User: The target is a globin domain-containing protein from Rhodobacterales, and the site is a mostly helical part of its surface. The binder is a nanobody.

Target sequence: MTDPIATIRRTWALAAAAPEDTARVFYSTLFRVNPESQALFRNDLDAQGDKLMETLGFIVDNLENEEALMVAARDLAIRHVAYGVKAEDYDSVGFALIATLETLLGSEFDAEARATWIEVYGTLSKAMIEAAYPA

Starting nanobody: QVQLVESGGGLVQAGGSLRLSCAASGRTSNILSMGWFRQAPGKEREFVAVVYWAFGDTDYAHSVKGRFTISRDNAKNTVYLQMNSLKPEDTAVYYCAVRSSQRGLTFYTYWGQGTQVTVSS

Structure prediction before any mutation:
């Protein structure tokens, strides 16, 4: 009976308390699991880390406003096509996000939180992929 | 509405193996995860294993790690549970479950009818 929005916000607040560490672990993990993605971030990793944390914070702040969240997610996905992001990159990003939360939060990132983050990410990434790469 | 069809249950001696399958049909475009739960007589339903559609991640109950493997058929919205080294305590009705989104972050769980697994000593 856990509220998924409350779960996301509680665990995100812990990660967002250390935003530079969060971004660093995320990119380290992403580049390890998808080395080709490194070309997308070659020139300005600090600025990309700041933008990552801002974007995730916006998503977390708007979880109740599904319409606004989906519009913003679709717009973001379309812009990422111009950066060279491909549909298959979304799996690596999701894995890196979950692994980052596991690394930083330890026991605070329990099985229920992990399941909730994976399912929320799956919902958002599906909408983003459909917007950016329509059949 | 997602409909689930389970198969593969039966009677097996301890140490044996069974493979359960569960096929999802209906509104399958928004599946988030599929998995297995079980319920032994007089006990509450308990989690066994799950596979997530996002990046194919899996998770297992501690009691079945190393003995059970969940997998999915990417083309068929079907999940399998390979159960090896079965023990009498694995005897239960095994239920397939699918978790689906309906309006973004509103998630629903659909259940199969269950399939009996009986492990004799």
């Amino acid at each position: 009976m856990t509220d998924p929005i409350a779960t996301i916000r509680r665990t995100w607040a812990l990660a967002a308390a250390a935003p530079e560490d969060t971004a660093r672990v995320f990119y380290s993990t992403l580049f390890r699991v998808n080395p080709e993605s490194q070309a997308l971030f070659r020139n300005d990793l600090d600025a990309q880390g700041d933008k990552l944390m801002e974007t995730l914070g916006f998503i977390v702040d708007n979880l109740e406003n599904e319409e606004a969240l989906m519009v913003a997610a679709r717009d973001l996905a379309i812009r990422h096509v111009a950066y060279g992001v491909k549909a298959e990159d979304y799996d690596s990003v999701g894995f890196a996000l979950i692994a980052t939360l596991e690394t930083l939060l330890g026991s605070e990132f329990d099985a229920e939180a992990r399941a909730t983050w994976i399912e929320v990410y799956g919902t958002l990434s599906k909408a983003m992929i459909e917007a950016a790469y329509p059949a | 509405q997602v409909q689930l069809v389970e198969s593969g249950g039966g009677l097996v001696q301890a140490g044996g193996s069974l493979r359960l399958s569960c096929a999802a049909s209906g509104r399958t475009s928004n599946i988030l995860s599929m998995g297995w739960f079980r319920q032994a007589p007089g006990k509450e339903r308990e989690f066994v294993a799950v596979v997530y559609w996002a990046f194919g991640d899996t998770d297992y109950a501690h009691s079945v790690k190393g003995r059970f493997t969940i997998s999915r058929d990417n083309a068929k919205n079907t999940v399998y549970l390979q159960m090896n080294s079965l023990k009498p305590e694995d005897t239960a009705v095994y239920y397939c479950a699918v978790r689906s989104s309906q309006r973004g972050l509103t998630f629903y769980t659909y259940w199969g009818q269950g399939t009996q697994v009986t492990v004799s000593s």

Where does the design stand?

Model: It starts without a reliably predicted binding mode. All structures and binding effects here are computed, not measured. Numbering runs sequentially along each chain, without an antibody scheme.

User: What comes of Phe55 to Leu, in the binder's CDR2 loop?

Model: The predicted effect is positive, making this the running best. The nanobody now settles into place, with Leu55 against target Asp91, Gly94, Ile118 and Tyr121. Glycine leaves a hollow on a helix surface, which leucine may fit more easily than a rigid ring.

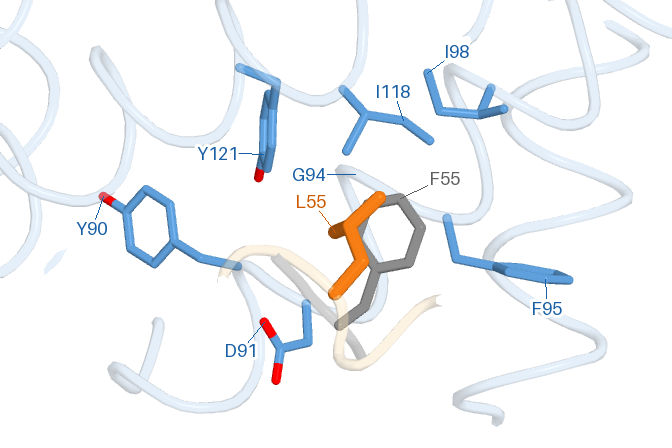
Phe55 to Leu, with the old side chain gray, the new one orange, and target residues including Asp91, Gly94 and Tyr121 blue. Dashes in these pictures mark polar contacts in a single prediction; the text goes by what most predictions agree on, which may be fewer bonds.

User: And Leu55 to Thr?

Model: That has a large negative predicted effect, so Leu55 stays. The binder no longer has a dependable placement. Threonine is shorter and partly polar, and probably cannot fill the space between target Gly94 and Ile118.

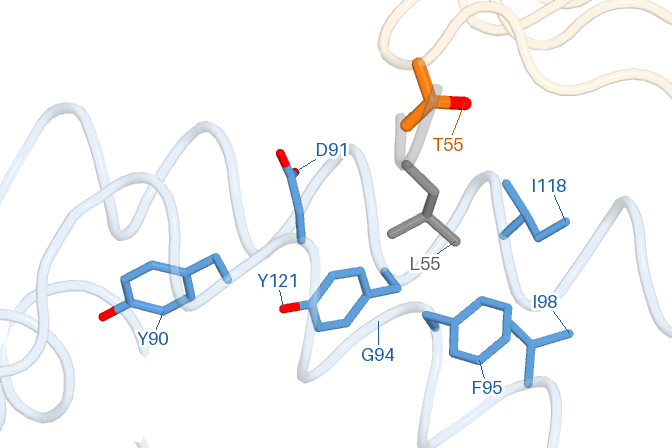
Leu55 to Thr beside target Asp91, Gly94, Ile118 and Tyr121.

User: What about Asp57 to Leu in CDR2, with Leu105 to Phe in CDR3?

Model: The predicted effect is strongly positive, and both edits enter the running best. Position 57 trades a salt bridge with target Arg114 for nonpolar contact with Ile118, while binder Asp59 takes over the bridge. Phe105 keeps leucine's contacts with target Leu63, Val120 and Thr123 and adds Leu69 and Met70. Binder Phe107 also gains target Pro4. Both edits plausibly bury more hydrophobic surface, but their shares cannot be separated.

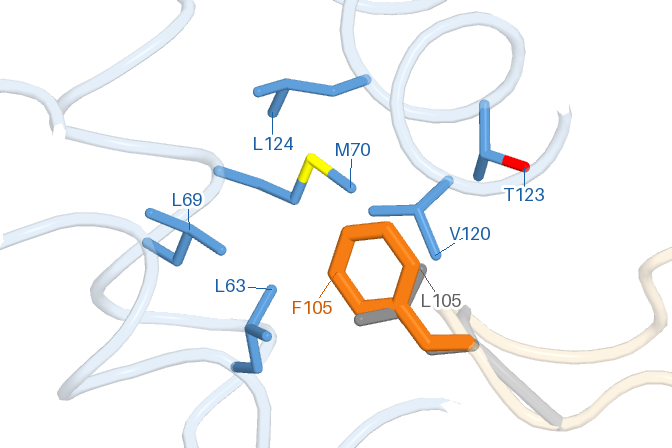
Leu105 to Phe among target Leu63, Leu69, Met70, Val120 and Thr123.

User: How does Tyr52 to Asp in CDR2 fare, together with Phe105 to Tyr?

Model: The pair is strongly negative in the prediction, with no trustworthy arrangement of the complex. Tyr52 lies against target Ala115, Ile118 and Glu119, so aspartate would bring a negative charge near that glutamate. Tyr105 would put a hydroxyl into a mostly nonpolar patch. Either could be responsible.

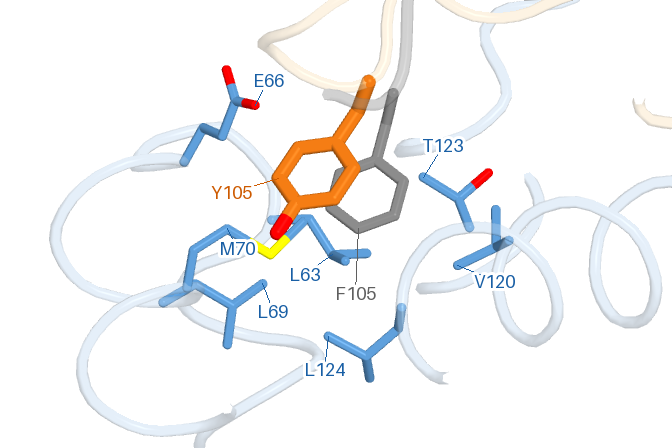
Phe105 to Tyr, overlaid on the earlier design's pose, near target Leu63, Leu69 and Val120.

User: And Tyr52 to Val, with Thr109 to Leu in CDR3?

Model: Again the predicted effect is large and negative, and the binder's position becomes uncertain. Thr109 only grazes target Met1, so losing the broad Tyr52 ring seems the likelier cause, though neither edit is isolated.

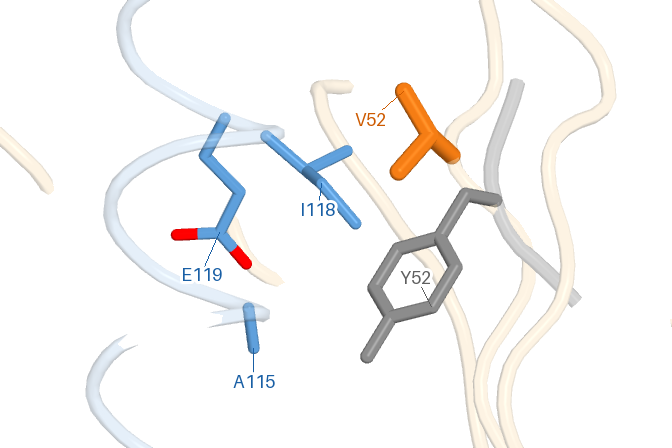
Tyr52 to Val beside target Ala115, Ile118 and Glu119.

User: What happens with Tyr52 to Ile and, in CDR3, Phe107 to Trp?

Model: A strongly negative effect is predicted, with no settled binding mode. In the running best, Phe107 rests on target Pro4, Glu119 and Val120. Tryptophan may crowd that spot, but every Tyr52 replacement so far accompanies a lost placement, suggesting that its ring helps seat the binder.

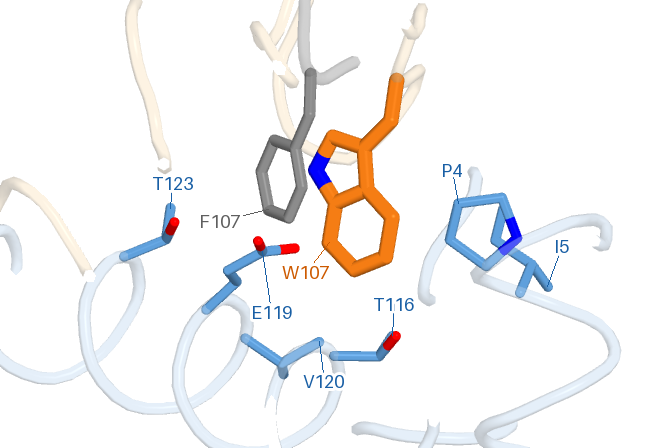
Phe107 to Trp near target Pro4, Thr116, Glu119 and Val120.

User: What about Ser29 to Gln in CDR1, with Phe107 to Asn?

Model: The predicted effect is negative. Position 29 keeps its hydrogen bond to target Lys126, made through the backbone. Asn107 hydrogen-bonds to target Glu119 but gives up the ring's packing, and binder Ser33 and Tyr52 lose their contacts with that glutamate. The new polar bond apparently does not repay those losses.

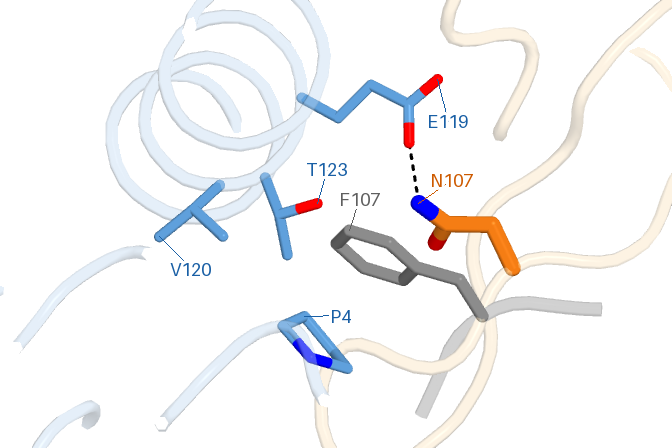
Phe107 to Asn beside target Pro4, Glu119 and Val120.

User: Does Ser101 to Met, in CDR3, change anything?

Model: Its predicted effect is about neutral, so the running best keeps serine. Ser101 has no consistent partner, whereas Met101 reaches target Thr123. Meanwhile binder Phe105 loses target Met70, and gain and loss may cancel.

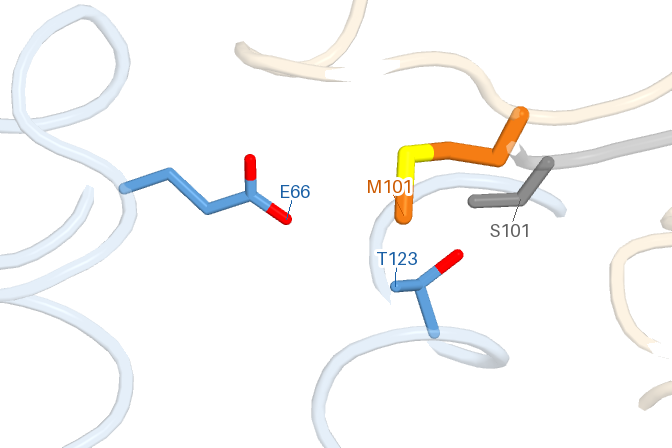
Ser101 to Met near target Glu66 and Thr123.

User: And Ser101 to Leu with Phe107 to Trp?

Model: This design comes out negative in the prediction. Leu101 reaches target Thr123 and Trp107 adds target Thr116 to phenylalanine's contacts, but binder Arg99 stops packing against target Glu119. The added bulk may disturb its neighbors. Since the binder stays placed with Trp107 here, the earlier loss of placement points more toward Tyr52 to Ile.

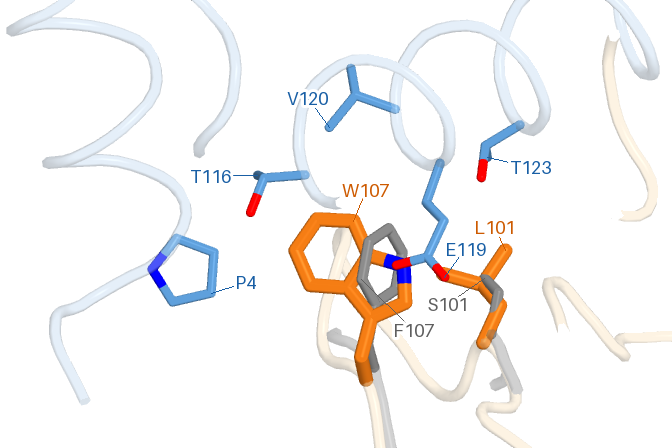
Ser101 to Leu and Phe107 to Trp with target Pro4, Thr116, Glu119 and Thr123.

User: What follows from Leu32 to Ile in CDR1 and Phe105 to Met?

Model: A large negative predicted effect. Met105 keeps target Val120 and Thr123 and adds Leu124, but leaves Leu63, Leu69 and Met70. Ile32 still touches target Glu119, yet binder Ser33 loses its hydrogen bond there, and binder Asp59 loses packing with target Arg114. A flexible chain may cover the patch less well than a ring, while isoleucine's branching may shift CDR1.

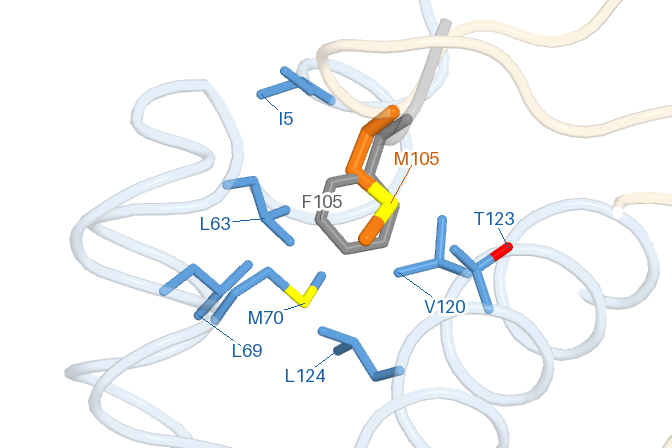
Phe105 to Met among target Leu63, Leu69, Met70, Val120 and Leu124.

User: How about Leu55 to Met, with Gly104 to Tyr in CDR3?

Model: The predicted effect is positive, and the running best takes both. Met55 keeps target Asp91 and Gly94 and exchanges Tyr121 for Phe95 and Ile118. Gly104 offers a backbone hydrogen bond to target Glu66, whereas Tyr104 lies across Glu66, Glu67 and Met70. Binder Phe105 swaps target Met70 for Glu66. Methionine may mold to the space between helices, and tyrosine may suit a surface mixing charged and nonpolar groups. Either or both could supply the gain.

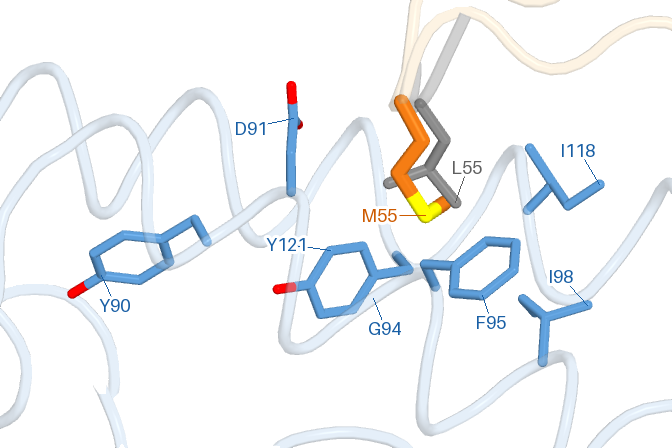
Leu55 to Met beside target Asp91, Gly94, Phe95 and Ile118.

User: What do Ser29 to Thr and Leu32 to Ile do together?

Model: Their predicted effect is negative. Position 29 retains its backbone bond to target Lys126 and position 32 its contact with target Glu119, but binder Ser33 and Tyr52 lose their hold on that glutamate. Both Ile32 designs lack the Ser33 bond, hinting that branching next to the backbone disturbs this loop.

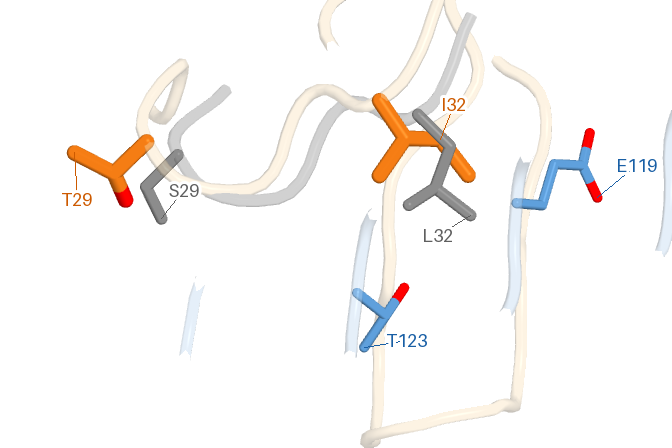
Ser29 to Thr and Leu32 to Ile with target Glu119 and Thr123.

User: And Arg103 to Ile in CDR3, with Phe107 to Trp?

Model: The prediction is negative here too. Either residue at 103 only brushes target Glu66, and Trp107 has the same partners as phenylalanine, so the contacts do not explain the result. Still, no design carrying Trp107 improves on its parent.

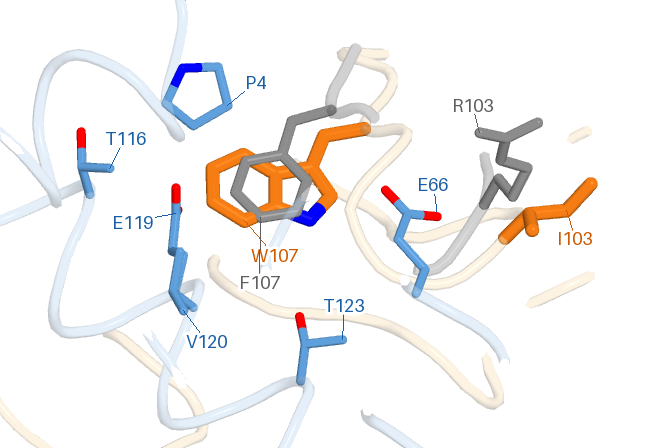
Arg103 to Ile and Phe107 to Trp near target Pro4, Glu66, Glu119 and Val120.

User: What about Phe107 to Lys alone?

Model: It has a negative predicted effect. The ring's packing against target Pro4, Glu119 and Val120 gives way to glancing contact with Glu119 and Thr123, without a salt bridge. This isolated edit suggests that the position needs nonpolar surface more than a charge opposite to the nearby glutamate.

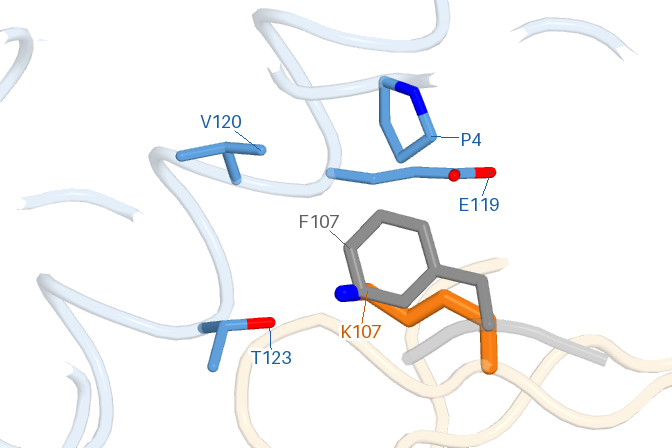
Phe107 to Lys beside target Pro4, Glu119, Val120 and Thr123.

User: How do Leu57 to Phe and Tyr104 to Arg fare?

Model: Together they are predicted to have a negative effect. Leu57 now touches target Phe95 and Ile118. Phe57 adds target Ile98, but binder Met55 and Asp59 lose packing with target Phe95 and Arg114 respectively, perhaps through crowding. Arg104 trades target Glu67 for Thr123 and forms a salt bridge with Glu66, yet sits close to target Arg74, whose like charge may offset that attraction.

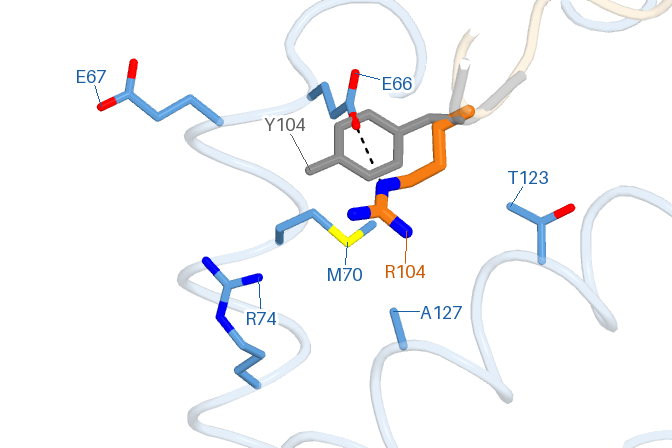
Tyr104 to Arg near target Glu66, Glu67, Met70 and Arg74.

User: And Asn30 to Asp in CDR1, with Leu57 to Ser?

Model: The predicted effect is strongly negative, and the binder shifts on the target. Asn30's faint contact with target Lys126 disappears, and Ser57 finds no lasting partner in place of target Phe95 and Ile118. Losing that hydrophobic packing is the more plausible cause, although the new charge at 30 may contribute.

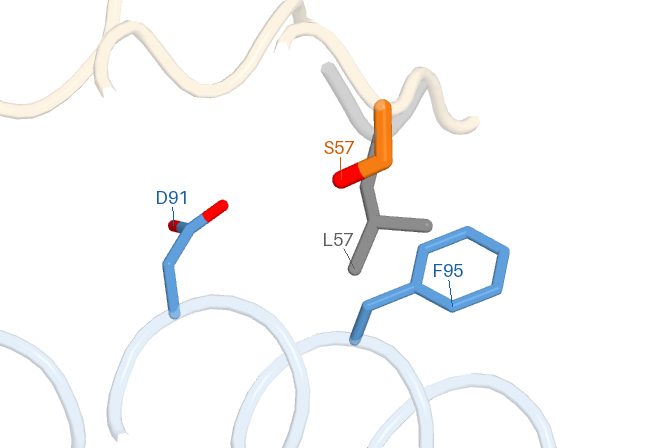
Leu57 to Ser, with the old binder overlaid on the new pose, near target Asp91 and Phe95.

User: What comes of Leu57 to Val with Phe105 to Asn?

Model: Another large negative effect is predicted. The shorter Val57 only skims target Arg114 and Ile118, and binder Asp59 loses packing with that arginine. Asn105 touches target Ile5 instead of the patch around Leu63, Leu69 and Val120. Hydrophobic contact thins in both loops at once, which probably explains the size of the drop.

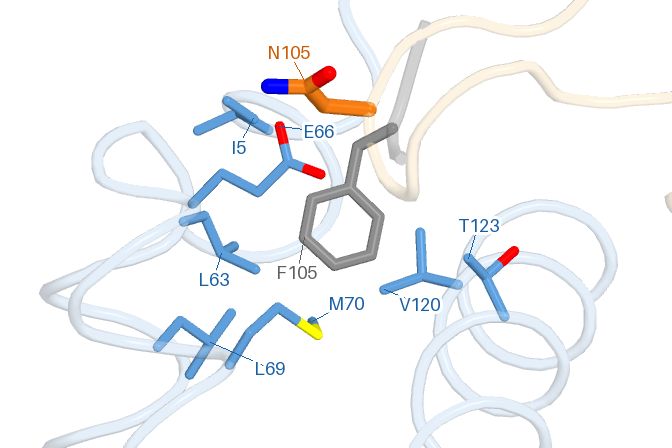
Phe105 to Asn among target Ile5, Leu63, Leu69 and Val120.

User: And Asp59 to Thr in CDR2, with Phe107 to Ala?

Model: In the prediction, the effect is strongly negative. Thr59 replaces the salt bridge to target Arg114 with a hydrogen bond, Ala107 makes no stable contact, and binder Ser33 loses its bond to target Glu119. Both the missing charge pair and the missing ring could matter.

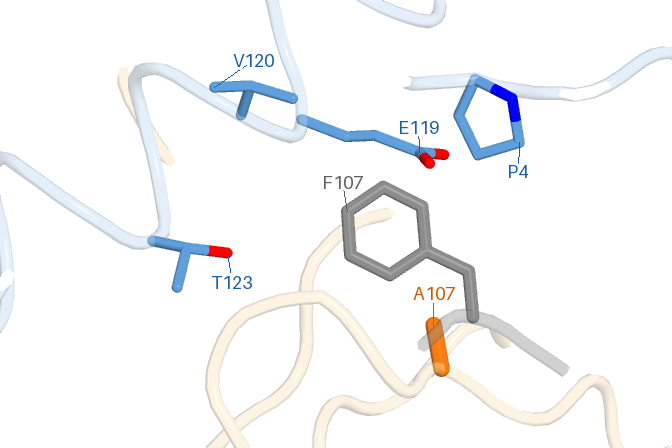
Phe107 to Ala beside target Pro4, Glu119 and Val120.

User: Which design is best overall?

Model: The one carrying Phe55 to Met, Asp57 to Leu, Gly104 to Tyr and Leu105 to Phe. Against the start, the predicted effect is strongly positive, and the interface is modelled with confidence.

Final sequence: QVQLVESGGGLVQAGGSLRLSCAASGRTSNILSMGWFRQAPGKEREFVAVVYWAMGLTDYAHSVKGRFTISRDNAKNTVYLQMNSLKPEDTAVYYCAVRSSQRYFTFYTYWGQGTQVTVSS

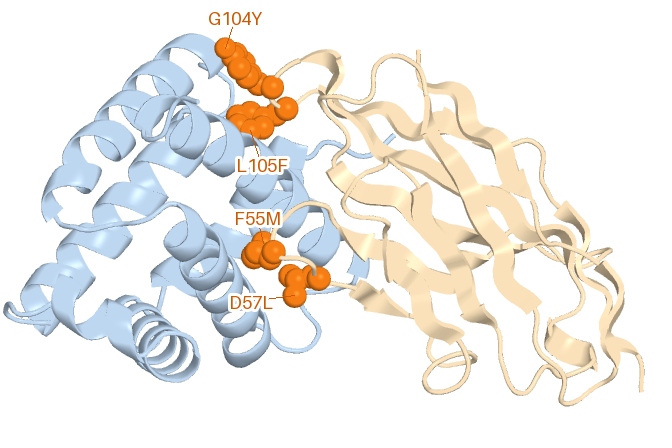
The whole final complex, with the target pale blue, the binder pale orange and side chains that differ from the start as orange spheres.

User: What does this target want from a binder?

Model: The predictions favor well-fitted hydrophobic side chains in both CDR2 and CDR3. In CDR2, that means methionine or leucine at 55 and leucine at 57, around target Gly94, Phe95 and Ile118, with Tyr52 alongside on target Ala115 and Glu119. In CDR3 they favor rings: Tyr104 over target Glu66, Glu67 and Met70, Phe105 on target Leu63, Leu69 and Val120, and Phe107 by target Pro4.

They also favor keeping the surrounding polar contacts: binder Asp59 with target Arg114, binder Ser33 and Arg99 with target Glu119, and the backbone of binder Ser29 with target Lys126.

Designs fare worse in prediction when they replace Tyr52, put small or polar residues at 55, 57, 105 or 107, or carry Ile32, Met105 or Trp107. Much of that evidence comes from paired edits, so it is firmest against threonine at 55 and lysine at 107.